Shaping a nanobody against a Streptomyces PAS domain

The starting design is a nanobody that finds no dependable resting place on its target, a PAS domain-containing protein from an unclassified Streptomyces. All structures and effects on binding described here come from computational prediction, not from experiment.

Target sequence: MTDVPPARPTAPATADATTEPLGGCPASYAQDVLREAVEAVVVADRGGVIRAWNPSAARMFGYSAAEAVGRSVDLIVAQELRTAHWDGYRHAVSRGVMAEPGKLAAAPAVRKDGTRLSVEFHATLLHDDRGRVYGVAAVLREVTADAE

Starting nanobody: QVQLVESGGGLVQAGGSLRLSCAASGRDLNIPNSGWFRQAPGKEREIVGAIHFGFGGEYYADSVRGRVTISRDYAQNTVYLQMNSLKPEDTAVYYCAALVLVGDDERGKRVFHLYWGQGTQVTVSS

The predicted pose of the binder on its target:
């Protein structure tokens, strides 16, 4: 399932109903936004292999981009949640829709040093110019989660 | 303040079915995760299942997999646990739990609290 390269969108100038051009924005601004974002940004392909990992993800989870890119997202998924995570991942990718579009999700995650953290996140499906899902992007923040 | 109220417990014969409900009070609640737990006498509380794991998936403990289903009514802020093919070892007090957004801390970090219902007894006779 995890093919070598993700599908790339073709030229951004074509009119895709789901893709708006970055209005007047050079591509370097998009890269800079990801670099400077306080949120962790993790992008994985259809098979859950990490393809992008911004500096905030490196700080949050403790893996450098060089360590994380090419690895499974299992890298940060708590072991007890792996089955549920992969069931949801495969379902979203195969159906082309998220189960709860636009709603925050929350889950425990694991850092490189083995410590646990709680994260909230949005995930979105990435589509190529044919409307085919080629990846999943997650934007994550660390949260405090405690019992009353 | 959020309150969780379970209902639907009771006495049932082995092989039977029950549907538990958990209603959350409050308006415009942000509840990313909900789940069902149970505690039998002399045992620790254990997870039965949960909903909204990552991509909206469902998690079920191995001891109940294939016999229970969690579902959610977003309009009513209610989570259900459908239990089928019940066994005497399913006898327990069943609790619902919900992780609810309650605000931000001083640094702007989101704070979630885990709320618990008071529990509903399920007794499965042989």
């Amino acid at each position: 399932m995890t093919d070598v390269p993700p599908a790339r969108p073709t030229a951004p100038a074509t009119a895709d109903a789901t893709t708006e051009p970055l209005g007047g924005c050079p591509a370097s601004y998009a890269q800079d936004v990801l670099r400077e974002a306080v949120e962790a940004v993790v992008v994985a392909d259809r098979g859950g292999v990490i393809r992008a990992w911004n500096p905030s993800a490196a700080r949050m989870f403790g893996y450098s981009a060089a360590e994380a890119v090419g690895r499974s997202v299992d890298l940060i998924v708590a072991q007890e949640l792996r089955t549920a995570h992969w069931d949801g991942y495969r379902h979203a990718v195969s159906r082309g829709v998220m189960a709860e579009p636009g709603k925050l999700a929350a889950a425990p995650a694991v850092r490189k040093d083995g410590t646990r953290l709680s994260v909230e996140f949005h995930a979105t499906l990435l589509h190529d110019d044919r409307g085919r899902v080629y990846g999943v992007a997650a934007v994550l923040r660390e949260v405090t989660a405690d019992a009353e | 303040q959020v309150q969780l109220v379970e209902s639907g417990g009771g006495l049932v014969q082995a092989g039977g079915s029950l549907r538990l409900s958990c209603a959350a009070s409050g308006r415009d609640l942000n509840i990313p995760n909900s789940g069902w737990f149970r505690q039998a006498p002399g045992k620790e509380r254990e997870i039965v299942g949960a909903i909204h794991f990552g991509f909206g998936g469902e998690y079920y403990a191995d001891s109940v997999r294939g016999r229970v289903t969690i579902s959610r009514d977003y309009a009513q802020n209610t989570v259900y646990l459908q239990m089928n093919s019940l066994k005497p070892e399913d006898t327990a007090v069943y609790y619902c739990a919900a992780l609810v957004l309650v605000g931000d801390d001083e640094r702007g970090k989101r704070v979630f609290h885990l709320y618990w219902g008071q529990g509903t007894q399920v007794t499965v006779s042989s």

Residues are numbered sequentially along each chain, without an antibody numbering scheme. Each design is made from the parent sequence, meaning the best nanobody so far, by changing its binding loops, CDR1, CDR2 and CDR3.

The first design has proline in place of Phe112 and tryptophan in place of Tyr115, CDR3 residues with no assignable contacts. With these changes introduced, predicted affinity falls. The nanobody remains unplaced, and both changes are dropped.

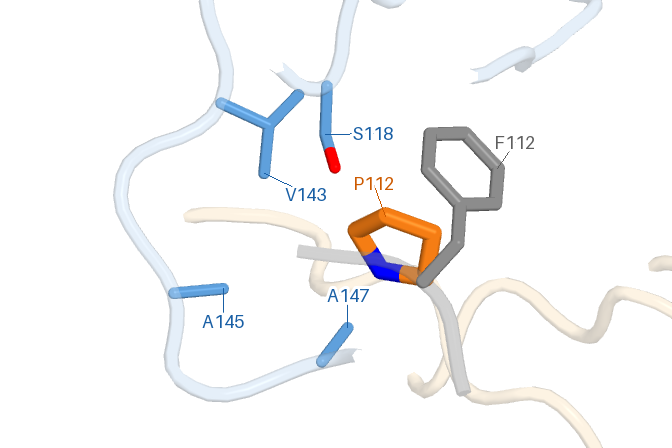
Proline (orange) in place of Phe112 (gray), with the old binder laid onto the new pose near target Ser118, Val143 and Ala145 (blue). In every panel, a dashed line is a polar contact in that particular model; the text follows the consensus of the predictions, so the two can differ.

Next come tryptophan in place of Phe53 in CDR2 and valine in place of Arg110 in CDR3, again without known partners. Under this pair, modelled binding is worse. No reliable pose shows whether the larger ring or the lost charge matters.

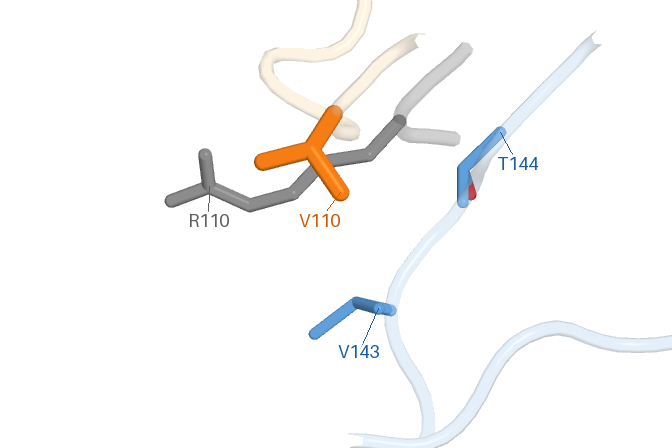
Valine in place of Arg110 near target Val143 and Thr144, with the old binder superposed.

Another design puts histidine in place of Phe55 in CDR2 and threonine in place of Arg110. Engineered into the parent sequence, these changes are predicted to loosen binding. The more polar ring and shorter, neutral side chain leave the placement uncertain.

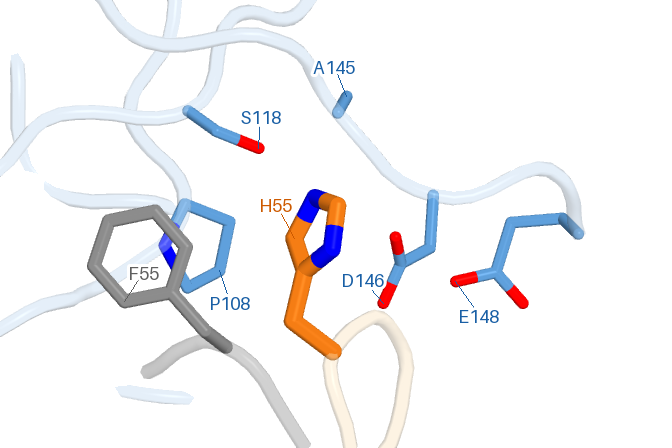
Histidine in place of Phe55 near target Pro108, Ser118 and Asp146, with the old binder superposed.

Arginine in place of both Phe53 and Glu106 adds positive charge to CDR2 and CDR3. The prediction is reduced binding, with no trustworthy contacts to explain it.

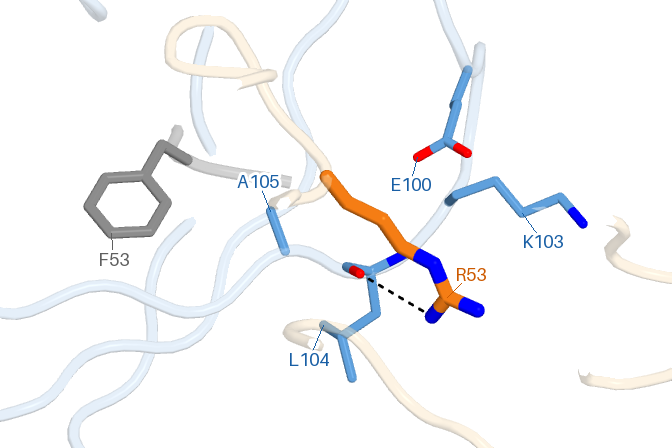
Arginine in place of Phe53 near target Glu100, Lys103 and Leu104, with the old binder superposed.

Phenylalanine in place of Tyr59 removes a CDR2 hydroxyl, while proline in place of Arg110 constrains the CDR3 backbone. This variant is expected to be less able to bind, and it too lacks a settled orientation.

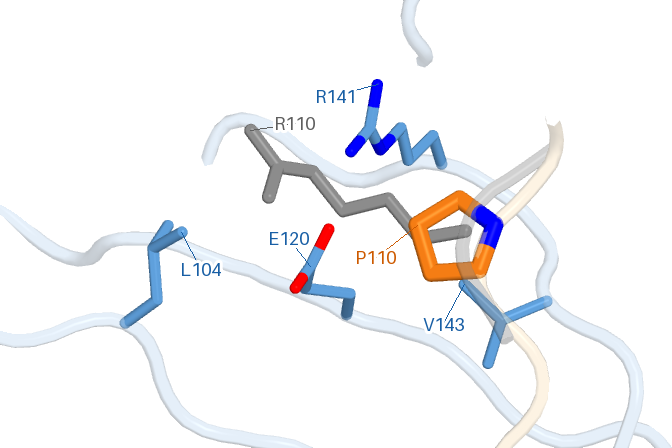
Proline in place of Arg110 near target Leu104, Glu120 and Val143.

Serine in place of Gly56, with asparagine in place of both Tyr59 and Gly108, brings small polar side chains to CDR2 and CDR3. With these introduced, computed affinity drops. The interface is still undefined.

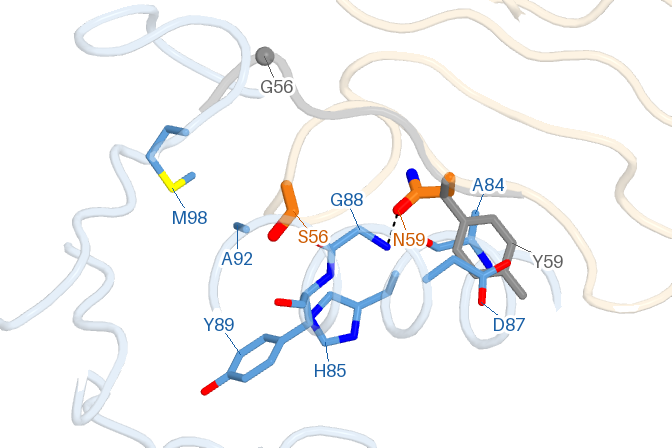
Asparagine in place of Tyr59 and serine in place of Gly56 near target His85, Asp87 and Tyr89, with the old binder superposed.

Glutamine in place of Phe53 and threonine in place of His113 remove a ring from each of those loops. Under these changes, predicted binding is worse, again without an interpretable pose. The parent sequence is still the starting one.

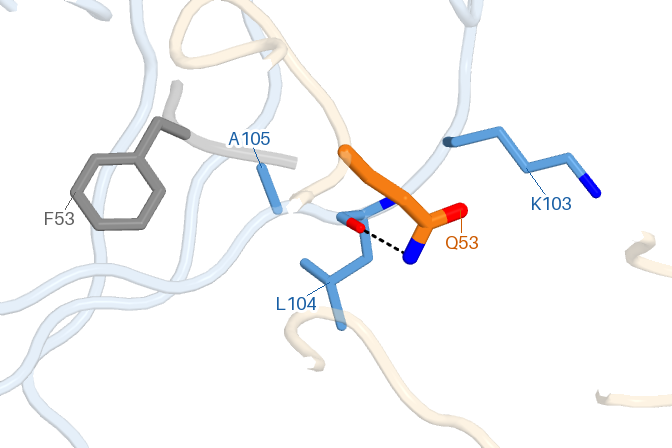
Glutamine in place of Phe53 near target Lys103, Leu104 and Ala105, with the old binder superposed.

Leucine in place of Phe112 exchanges a flat ring, with no established partner, for a branched aliphatic group. Built into the parent sequence, it tightens modelled binding and is kept. A definite pose appears: Leu112 rests against target Ala106 and Val143, and its backbone hydrogen-bonds to the backbones of target Thr144 and Asp146. The smaller side chain probably lets the two main chains approach closely enough to pair.

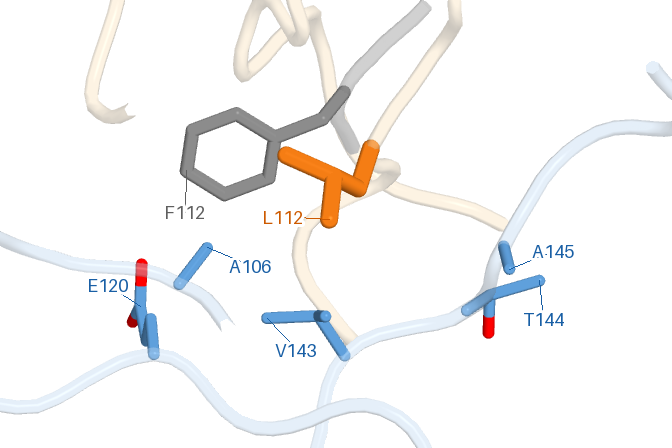
Leucine in place of Phe112 near target Ala106, Val143 and Thr144.

The next design combines serine in place of Asn30 in CDR1, threonine in place of Glu58 in CDR2 and lysine in place of Leu114 in CDR3. Asn30 grazes target Leu104, Glu58 has no lasting partner, and Leu114 brushes target Glu148. The prediction is enhanced binding, and all three carry forward. Their contacts are essentially unchanged and do not explain the gain, although a more positive nanobody may suit this site's acidic residues.

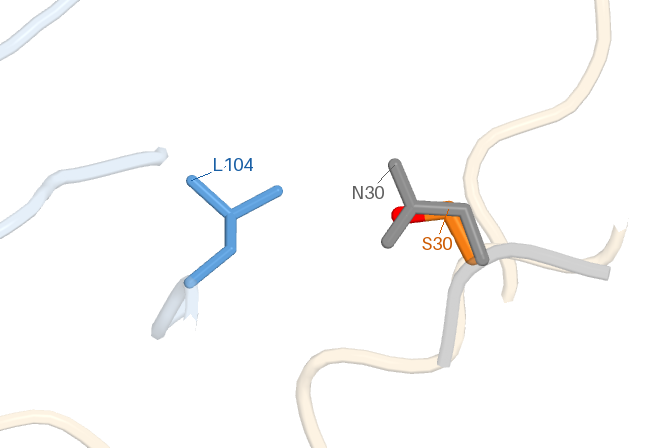
Serine in place of Asn30 beside target Leu104.

Alanine in place of Pro32 in CDR1 comes with valine in place of Gly54 in CDR2. The proline lies against target Ala105 and Ala106, while the glycine only skims target Met98, Ala105 and Phe121. This variant is expected to be far better able to bind, and becomes the parent sequence.

The pose shifts. Ala32 retains target Ala106, and Val54 covers target Ala105. Binder Phe55 leaves target Tyr89 and Val136 for Ala105 and Phe121, the backbone of binder Thr58 gains a hydrogen bond to target Asp87, and binder Asp105 loses one to target Thr144. A freer CDR1 and added nonpolar bulk may seat the loops better on the target's strands, but the two changes cannot be credited separately.

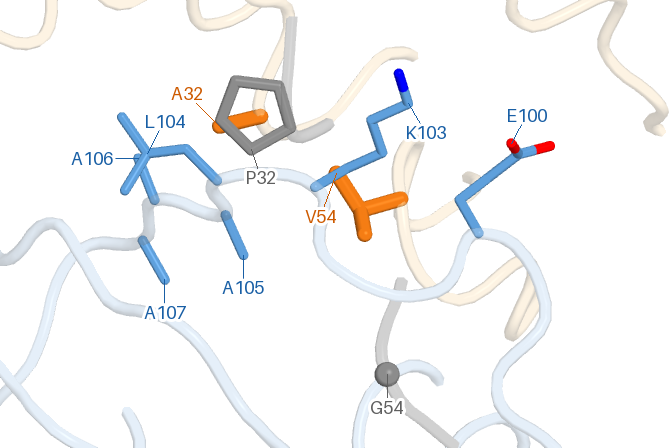
Valine in place of Gly54 and alanine in place of Pro32 near target Leu104, Ala105 and Ala106, with the old binder superposed.

Phenylalanine in place of Tyr59 is now paired with alanine in place of Leu99 in CDR3. The tyrosine leans on target Thr83, in a helix, and the leucine on target Pro108. With both changes introduced, predicted affinity falls sharply, and neither is kept. Phe59 still meets Thr83, but Ala99 has no stable contact and binder Leu112 loses target Ala107. Binder Asp105 regains its bond to target Thr144, and binder Arg110 settles against target Glu120 and Val143, without making up the difference. Uncovering Pro108 is the likelier cause, though the missing hydroxyl may contribute.

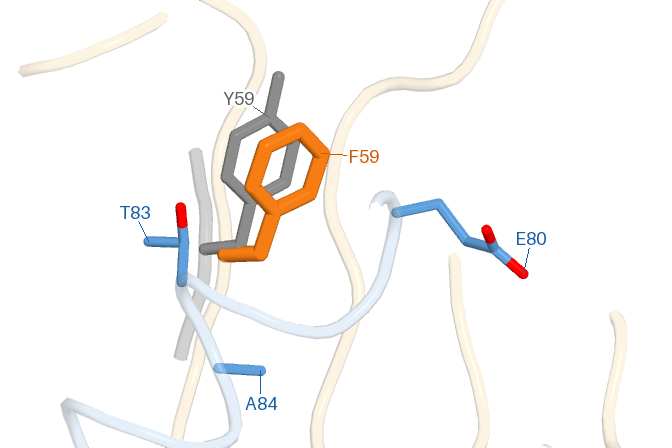
Phenylalanine in place of Tyr59 near target Glu80, Thr83 and Ala84.

Another design has leucine in place of both Asn33 and Val54, and phenylalanine in place of Leu112. Asn33, in CDR1, lightly touches target Leu81 and Ala106; Val54 covers target Ala105; and Leu112 now sits against target Ala107 and Ser118. Under these changes, computed binding is far worse, and the parent sequence stands. The defined pose disappears. Restoring Phe112 is a natural suspect, since its removal alone first settled the pose, but either new leucine could also crowd the interface.

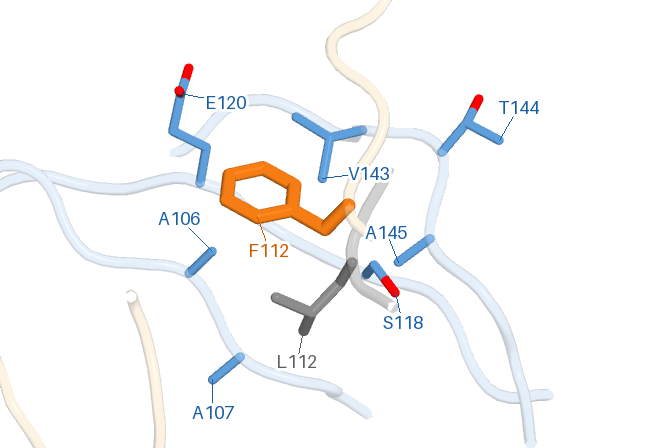
Phenylalanine in place of Leu112 near target Ala107, Ser118 and Val143.

Isoleucine in place of Asp28 in CDR1 accompanies arginine in place of His113 in CDR3. The aspartate has no persistent contact, whereas the histidine touches and hydrogen-bonds to target Asp146. Engineered into the parent sequence, the pair is predicted to tighten binding, and both are retained. Arg113 stays against Asp146 and forms a salt bridge with it. Binder Ser30 and His52 gain hydrogen bonds to the backbones of target Leu104 and Ala106, respectively, and binder Asn33 closes onto target Leu81. The charge pairing is a plausible reason, though an indirect effect of Ile28 cannot be excluded.

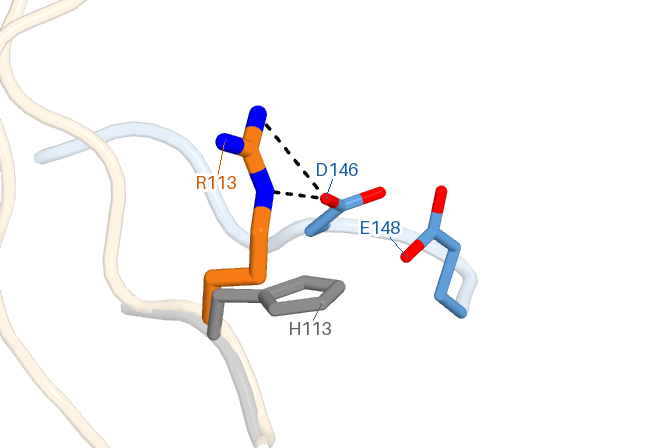
Arginine in place of His113 near target Asp146 and Glu148.

Aspartate in place of Ala32, valine in place of Thr58 and histidine in place of Arg110 alter all three loops. Ala32 touches target Ala106, and the Thr58 backbone bonds to target Asp87. Arg110 lies along target Glu120 and Val143, forms a salt bridge with the glutamate, and pairs its backbone with that of target Thr144. The prediction is reduced binding, so the changes are discarded.

Most of those contacts survive, but His110 offers Glu120 a hydrogen bond instead of a salt bridge. Binder Asp32 and Asn33 now bond to the target Ala106 backbone, which binder His52 leaves for target Ala84 and His85, while binder Phe55 loses target Ala105 and Phe121. Both the weaker charge pairing and the disturbed CDR2 could be responsible.

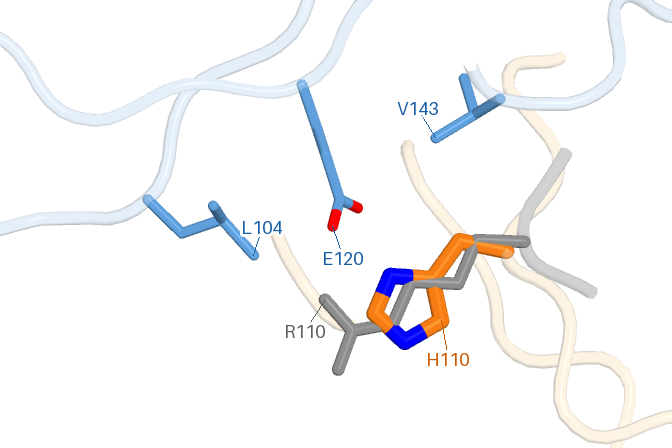
Histidine in place of Arg110 near target Leu104, Glu120 and Val143.

Tryptophan in place of His52 enlarges the CDR2 residue that hydrogen-bonds to the target Ala106 backbone. This variant is expected to be about as able to bind as the parent sequence, which is left as it is. Trp52 keeps the bond and reaches target Leu81, His85, Ala107 and Phe121, while binder Leu101 loses target Leu104. The added packing may be offset by the cost of accommodating the larger ring.

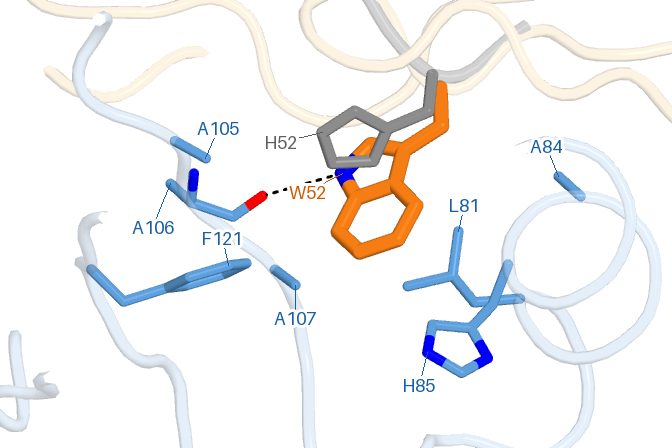
Tryptophan in place of His52 among target Leu81, His85, Ala106 and Phe121.

Tryptophan in place of Asn33 enlarges the CDR1 residue resting on target Leu81. With it introduced, modelled affinity falls, and asparagine stays. Trp33 only grazes Leu81. Binder His52 trades its bond to target Ala106 for contact with Ala84, binder Val54 reaches target Phe121, and binder Phe55 moves from target Ala105 and Phe121 to His85. The bulky ring seems to push CDR2 out of its preferred seat.

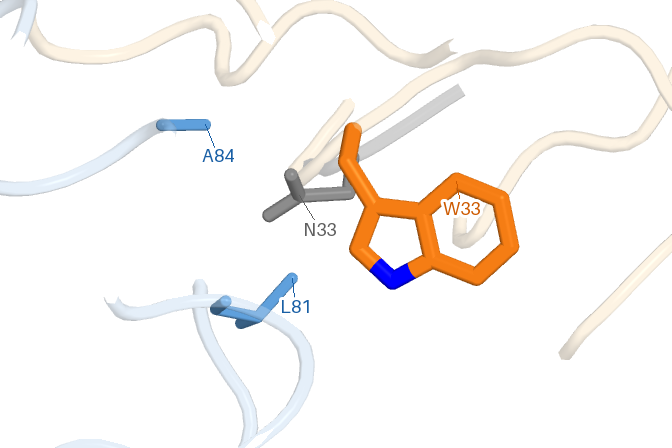
Tryptophan in place of Asn33 near target Leu81 and Ala84.

The best design overall carries Ile28, Ser30, Ala32, Val54, Thr58, Leu112, Arg113 and Lys114. It has a confidently modelled interface and is predicted to bind far better than the starting nanobody.

Its sequence: QVQLVESGGGLVQAGGSLRLSCAASGRILSIANSGWFRQAPGKEREIVGAIHFVFGGTYYADSVRGRVTISRDYAQNTVYLQMNSLKPEDTAVYYCAALVLVGDDERGKRVLRKYWGQGTQVTVSS

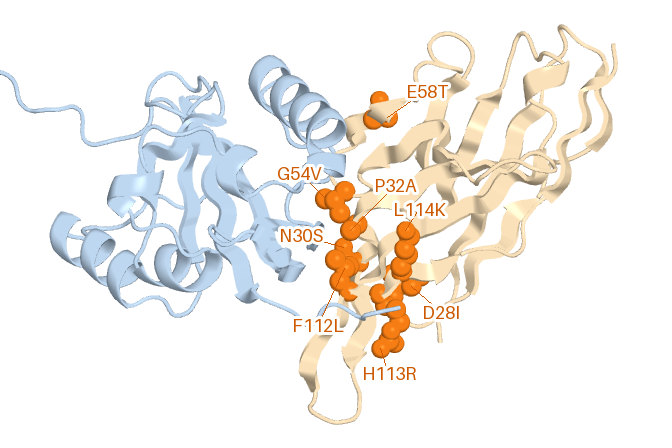
The final complex, with the target pale blue, the binder pale orange and side chains that differ from the start as orange spheres.

The predictions favor a CDR3 whose backbone, at positions 110 and 112, pairs with the target loop bearing Thr144 and Asp146. Leucine at binder position 112 is the one improvement isolated by a single change. Around it, the favored design has arginines at 110 and 113 facing target Glu120 and Asp146, and leucines at 99 and 101 covering target Pro108 and the Leu104, Ala106 and Val143 patch.

In the other loops, the predictions favor compact residues at binder positions 32 and 33, valine at 54 and phenylalanine at 55 over the nonpolar surface around target Ala105 and Phe121, and a hydrogen-bond donor at 52, either histidine or tryptophan, for the target Ala106 backbone. They disfavor phenylalanine at 112 and tryptophan at 33 and, less certainly because other changes came along, shortening binder Leu99 or replacing binder Arg110.